# Shaping a nanobody against a DUF5678 protein

The target is a bacterial DUF5678 domain-containing protein, possibly just one domain of it.

Target sequence: MTTRIVVDLPDNIYRRIETLARQSQRDVNDVVAEVVARSVRPFPVNTNRETMAREAAAFQRLHPSLVKEFAGRYVAILDGNLVDHDHDPVALLRRVRGNYPGRTVLRRKVEQVPEVILHFPSPRLSSRQ

Starting nanobody: QVQLVESGGGLVQAGGSLRLSCAASGFTISNSTVHWYRQAPGKEREWVAAIGPSGRNTHYADSVKGRFTISRDNAKNTVYLQMNSLKPEDTAVYYCNVPLQPNAYEVRSYWGQGTQVTVSA

Backbone model:
């Protein structure tokens, strides 16, 4: 099953696609579809992991400031920014799902100490972080 | 200067209505979830409602669901709480709350001064 859409492309981008299509003896529409399919792969595991790693790094950067006002609360981090918080993690999850649909949002409790390791029980990775 | 100012409170009879406003200046609230809380004398602060950045997703405490409506006007940098069918137990100081993050290292919670709502029987 296929869906048809119409898009406007900048002329220079269209010429590049046209050249690729001619060189590979393909229709321009097939080249566009291939490029889009490569870019929106199902199960982008590495992309989700990279996004969550960036949000975790943002939490670490923000932690000295977070602990001053949000210790003991749960926070929601999106695109490196605090976007919501609550003392109740279930309430926070429900709101985050509704307010930021389809987005990768880190939710984390703000402890007095950043996650230095709340310890290393087996079988935990020895160098995580 | 960063400010968050609530207004619209007052004295109203049970069954009446009030509309609260929460206006931000010196920073933009359009990218975050904004909350209303209330605190009655001698009680802990209680969450009332929240609204997501688009204005389409709203959330309410069970005690106010169906009577209160939260909305936002991002062009005016303002959030509203329409309170209908007010009851004496709605008497409280009402506060809005929003996170502020001026840079990648600093974050804080902003609260207004509050606006008093008093509902007489």
């Amino acid at each position: 099953m296929t869906t048809r859409i119409v898009v406007d492309l900048p002329d220079n981008i269209y010429r590049r696609i046209e050249t690729l299509a001619r060189q590979s003896q393909r229709d321009v529409n097939d080249v566009v579809a291939e490029v889009v399919a490569r870019s929106v792969r199902p199960f982008p595991v590495n992309t989700n992991r990279e996004t969550m790693a960036r949000e975790a790094a943002a939490f670490q950067r923000l932690h000295p400031s977070l602990v001053k006002e949000f210790a003991g609360r749960y926070v929601a981090i999106l695109d490196g920014n605090l976007v919501d918080h609550d003392h109740d993690p279930v309430a926070l999850l429900r709101r985050v799902r509704g307010n930021y649909p389809g987005r990768t949002v880190l939710r984390r409790k703000v402890e007095q100490v950043p996650e230095v390791i709340l310890h290393f029980p087996s079988p935990r990775l020895s160098s995580r972080q | 200067q960063v400010q968050l100012v609530e207004s619209g409170g007052g004295l109203v009879q049970a069954g009446g209505s009030l509309r609260l406003s929460c206006a931000a200046s010196g920073f933009t609230i359009s990218n975050s979830t904004v909350h209303w809380y209330r605190q009655a004398p001698g009680k802990e602060r209680e969450w009332v409602a929240a609204i997501g950045p688009s204005g389409r997703n709203t959330h309410y405490a069970d005690s106010v669901k169906g009577r209160f409506t939260i909305s936002r006007d991002n062009a005016k940098n303002t959030v509203y709480l329409q309170m209908n069918s007010l009851k004496p137990e709605d008497t409280a100081v009402y506060y809005c709350n929003v996170p502020l993050q001026p840079n990648a290292y600093e974050v804080r919670s902003y609260w207004g001064q509050g606006t008093q709502v008093t509902v007489s029987a």

Numbering runs sequentially along each chain, not by an antibody scheme. The site on the target includes a helical stretch from Arg61 to Phe70, a strand from Asn81 to His85, and Arg95, Asn99 and Tyr100 nearby. Every structure and binding outcome here comes from computation, not experiment.

## 1. Ala104Pro

In the starting design, our first lead, CDR3 residue Ala104 only grazes target Arg61 and Leu62. Proline is predicted to diminish binding. Its backbone hydrogen-bonds to Arg61, but the ring may constrain the loop unfavorably. We keep alanine.

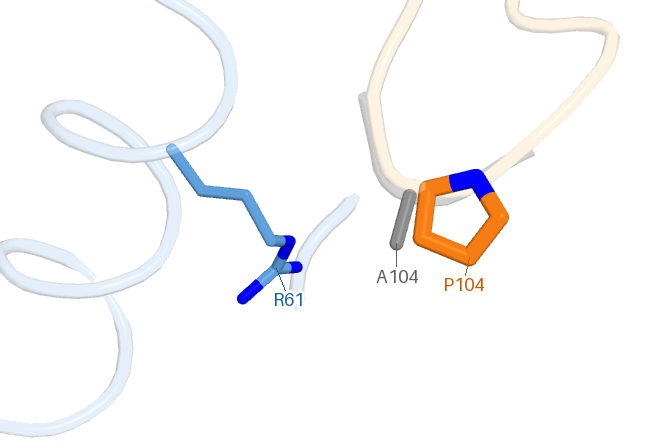
Ala104Pro beside Arg61, with the old side chain gray, the new one orange and target residues blue. In every panel, a dashed line is a polar contact in that particular model; the description keeps to bonds found in a majority of the models.

## 2. Thr33Ile

Thr33, in CDR1, rests against target Asp84 and hydrogen-bonds to Asn99, Tyr100 and the Val83 backbone. Isoleucine brings a predicted gain and is carried forward. It keeps only the Asp84 contact, while binder Trp47 and Pro99 pick up target Arg95 and His85, respectively. Nonpolar packing may be worth more here than threonine's hydrogen bonds.

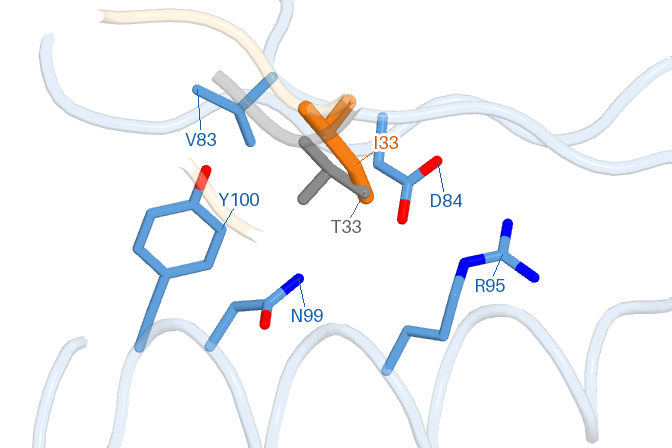
Thr33Ile with target Val83, Asp84, Arg95, Asn99 and Tyr100.

## 3. Ala104Arg

In the current lead, Ala104 lies against target Arg61 and bonds to it through the backbone. With arginine, predicted affinity decreases. Both contacts survive, but two positive charges now sit close together and probably repel. Alanine stays.

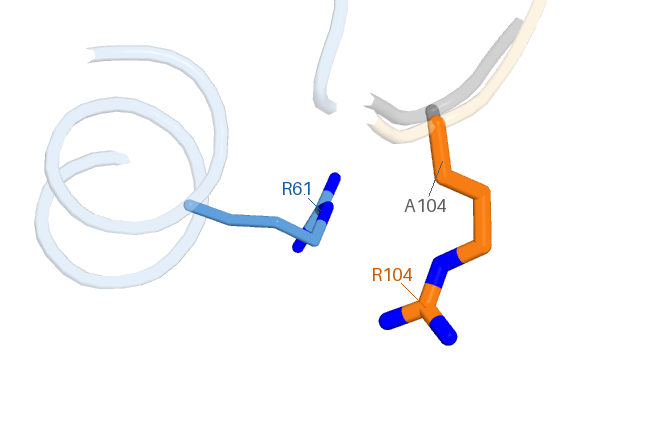
Ala104Arg beside target Arg61.

## 4. Tyr105Asp

Tyr105, in CDR3, leans on target Arg61. Aspartate is predicted to diminish binding sharply and is dropped. No reliable binding arrangement emerges, so we cannot read new contacts. Arg61 may be better served by a broad ring than by a short side chain of opposite charge.

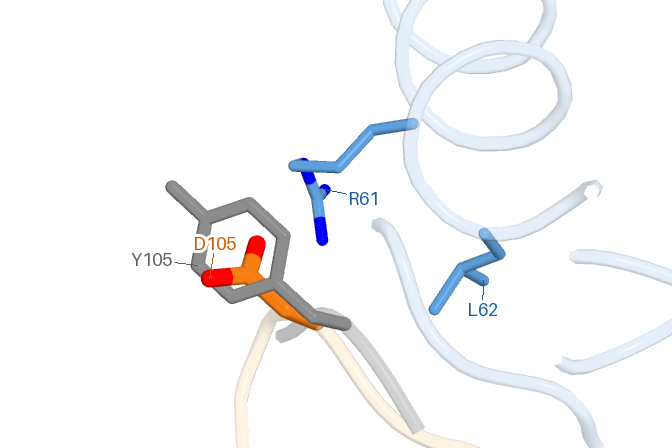
Tyr105Asp with target Arg61 and Leu62.

## 5. Pro99Leu

The binder's Pro99, in CDR3, sits against target Leu82 and His85. Leucine is predicted to boost binding and joins the lead. It touches the same pair, perhaps filling the space more fully. Binder Ile33 shifts from target Asp84 to Val83, and binder His35 moves its hydrogen bond from Asp84 to the Val83 backbone.

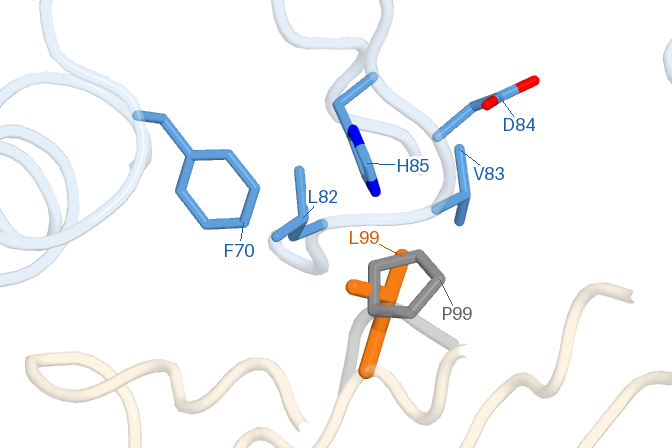
Pro99Leu with target Phe70, Leu82, Val83, Asp84 and His85.

## 6. Ile33Phe

The binder's Ile33 now contacts target Val83. The phenylalanine version is a better predicted binder and becomes the current lead. Val83 remains the partner, and a flat ring may cover it better. The gain comes even though binder Gln101 loses its hydrogen bond to target Asn81.

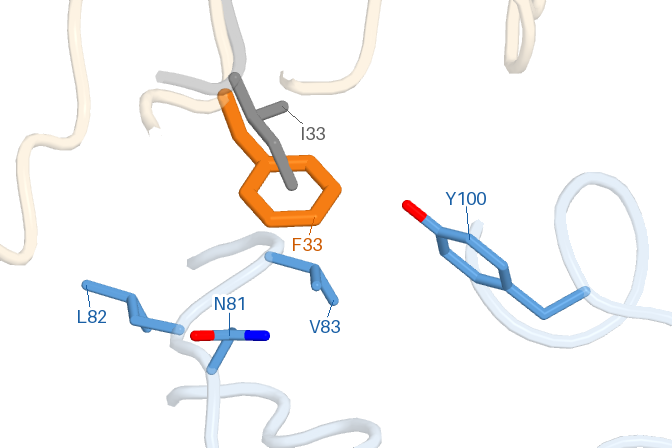
Ile33Phe with target Asn81, Leu82, Val83 and Tyr100.

## 7. Phe33Met

Next, methionine replaces the binder's ring over target Val83. The result is a large predicted loss, so phenylalanine stays. Methionine still reaches Val83, and binder Gln101 regains its bond to target Asn81, so the contacts do not explain the drop. A flexible chain may be a poor substitute for a rigid ring.

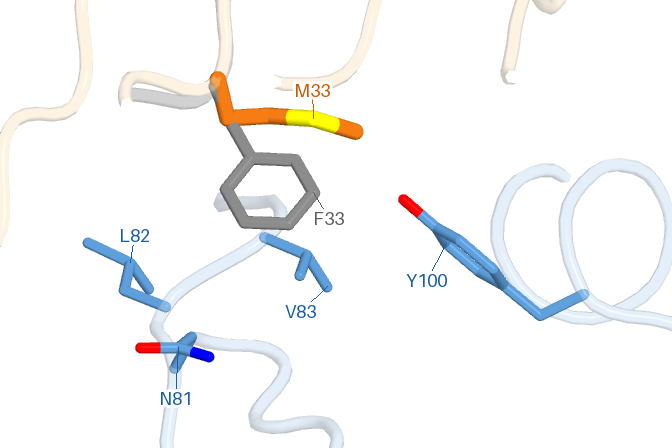
Phe33Met with target Asn81, Leu82, Val83 and Tyr100.

## 8. Asn97Lys

Asn97, at the base of CDR3, hydrogen-bonds to target His85. Lysine is predicted to be very harmful and is set aside. It merely brushes target Phe70 and His85, and the nanobody shifts, costing binder His35 its hold on the strand and binder Trp47 its contact with target Arg95. The long, charged chain probably cannot fit where the short amide does.

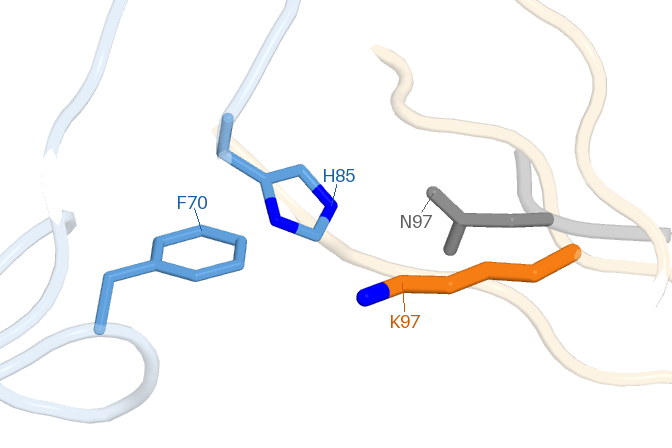
Asn97Lys with target Phe70 and His85.

## 9. Phe33Tyr

This step adds a hydroxyl to the binder's ring on target Val83. The mutation is predicted to be harmless but brings no gain, so the lead stands. Tyrosine makes the same contact, suggesting that the ring does the work.

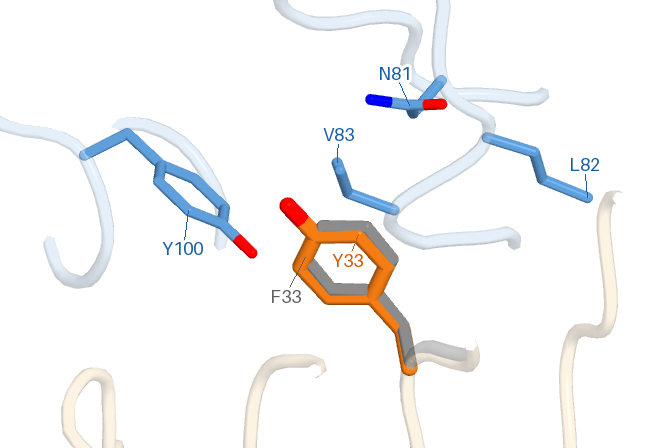
Phe33Tyr with target Asn81, Leu82, Val83 and Tyr100.

## 10. Leu99Ile

The binder's Leu99 nestles against target Leu82 and His85. Its isomer makes a poorer predicted binder, and we keep leucine. Isoleucine touches both residues too, so the difference may lie in shape: branching next to the backbone could fit less comfortably.

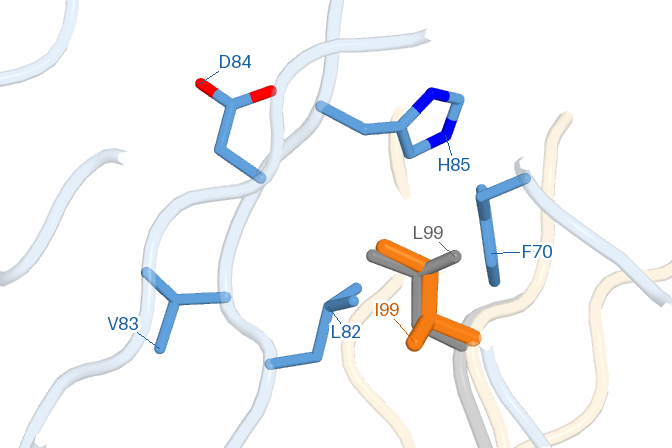
Leu99Ile with target Phe70, Leu82, Val83, Asp84 and His85.

## 11. Asn103Gln

Asn103, in CDR3, makes only glancing contact with target Leu62. With glutamine, predicted affinity decreases steeply, so asparagine remains. Glutamine has no consistent partner on the target, and so small a contact change explains little. Asparagine may help shape the loop.

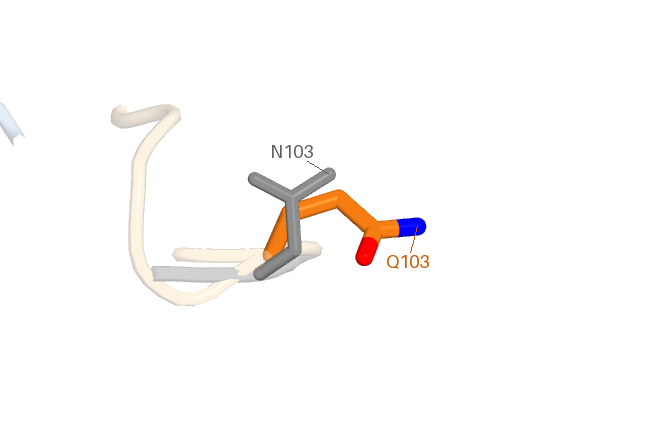
Asn103Gln, with no target residue near enough to be drawn.

## 12. Leu99Ala

We return to the binder leucine against target Leu82 and His85. Alanine produces a large predicted loss and is rejected. It scarcely reaches target Phe70 and Leu82, and binder His35 loses its bond to the target's Val83 backbone. A methyl group likely leaves this space underfilled.

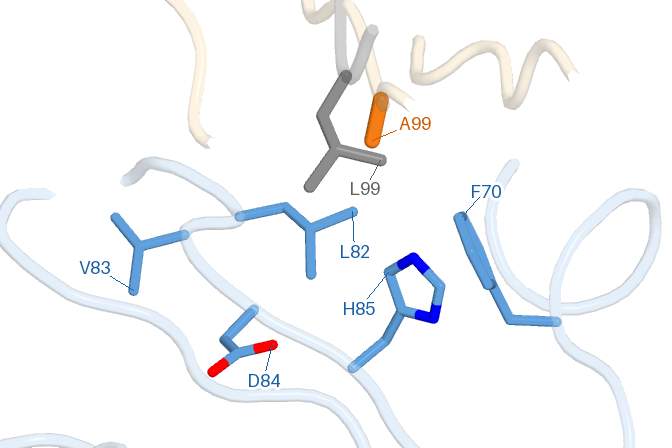
Leu99Ala with target Phe70, Leu82, Val83, Asp84 and His85.

## 13. Gln101His

Gln101, in CDR3, contacts target Leu62 and Asn81 and hydrogen-bonds to the backbones of Gly80 and Leu82. Histidine is predicted to be strongly harmful, leaving glutamine in place. It keeps the Leu82 bond but loses the one to Gly80, and binder Val107 no longer rests against target Ser65. The ring apparently cannot bridge both backbone sites as the amide does.

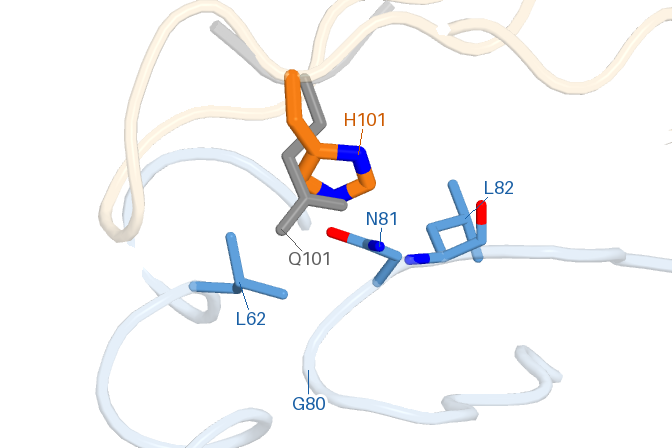
Gln101His with target Leu62, Gly80, Asn81 and Leu82.

## 14. Ser109Asn

Ser109, late in CDR3, touches target Phe70. Asparagine leaves predicted affinity essentially unchanged, and serine is retained. The added contact with target Glu69 seems to contribute little.

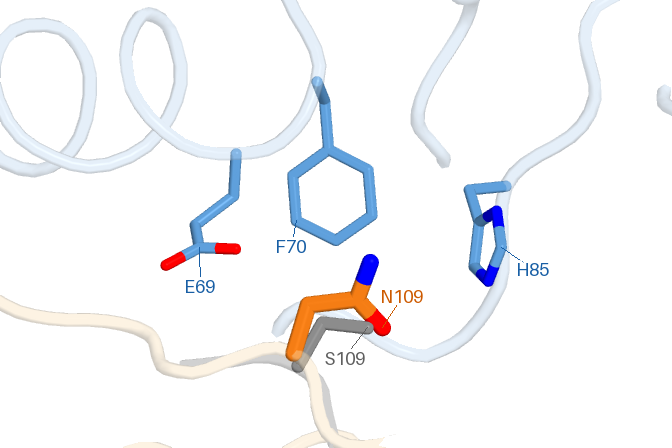
Ser109Asn with target Glu69, Phe70 and His85.

## 15. Phe33His

Here a smaller, polar ring replaces the binder's phenylalanine on target Val83. Histidine is predicted to be neutral, so the lead is unchanged. It keeps the Val83 contact, and binder Gln101 again bonds to target Asn81. Ring shape appears to matter more than hydrophobicity alone.

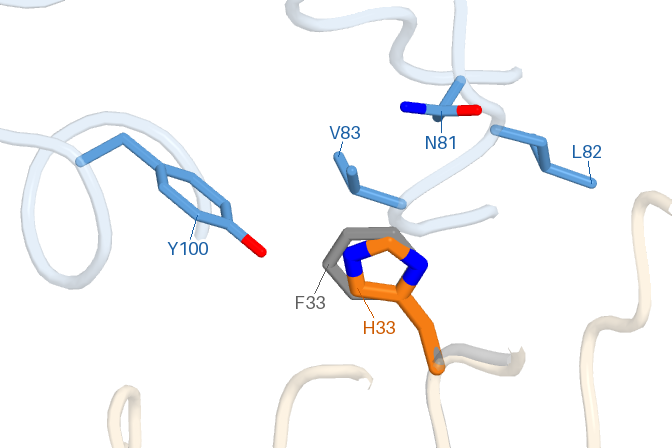
Phe33His with target Asn81, Leu82, Val83 and Tyr100.

## What this target wants

The best design is the lead from step 6, Thr33Phe/Pro99Leu. It is a far better predicted binder than the start, and its interface is modelled with confidence.

Final sequence: QVQLVESGGGLVQAGGSLRLSCAASGFTISNSFVHWYRQAPGKEREWVAAIGPSGRNTHYADSVKGRFTISRDNAKNTVYLQMNSLKPEDTAVYYCNVLLQPNAYEVRSYWGQGTQVTVSA

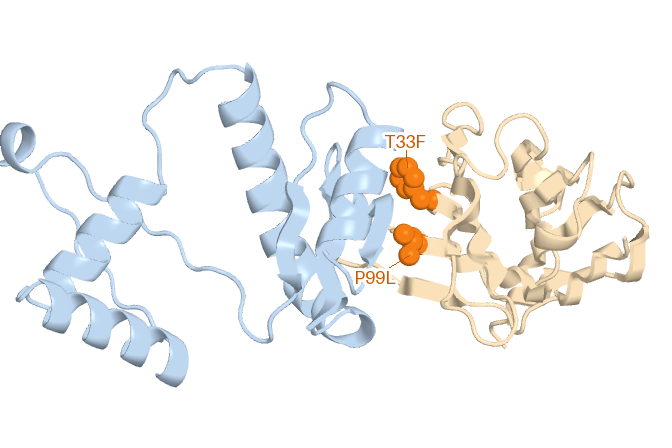
The whole final complex, with the target pale blue, the binder pale orange and side chains that differ from the start as orange spheres.

The predictions favor a close fit along the target's strand. At binder position 33, they favor an aromatic ring over target Val83, with phenylalanine, tyrosine and histidine about equal. At binder position 99, they favor leucine against target Leu82 and His85, ahead of proline, isoleucine and alanine. Two binder amides supply hydrogen bonds: Asn97 to target His85, and Gln101 to the target backbone at Gly80 and Leu82.

Near target Arg61, the predictions favor keeping the binder's aromatic Tyr105, small Ala104 and Asn103, while position 109 accepts serine or asparagine. Binder His35, Trp47, His59 and Val107 also contact the target, but their alternatives are untested.

The mutations to avoid, by these predictions, are methionine at 33, lysine at 97, alanine at 99, histidine at 101, glutamine at 103 and aspartate at 105, with smaller penalties for isoleucine at 99 and proline or arginine at 104.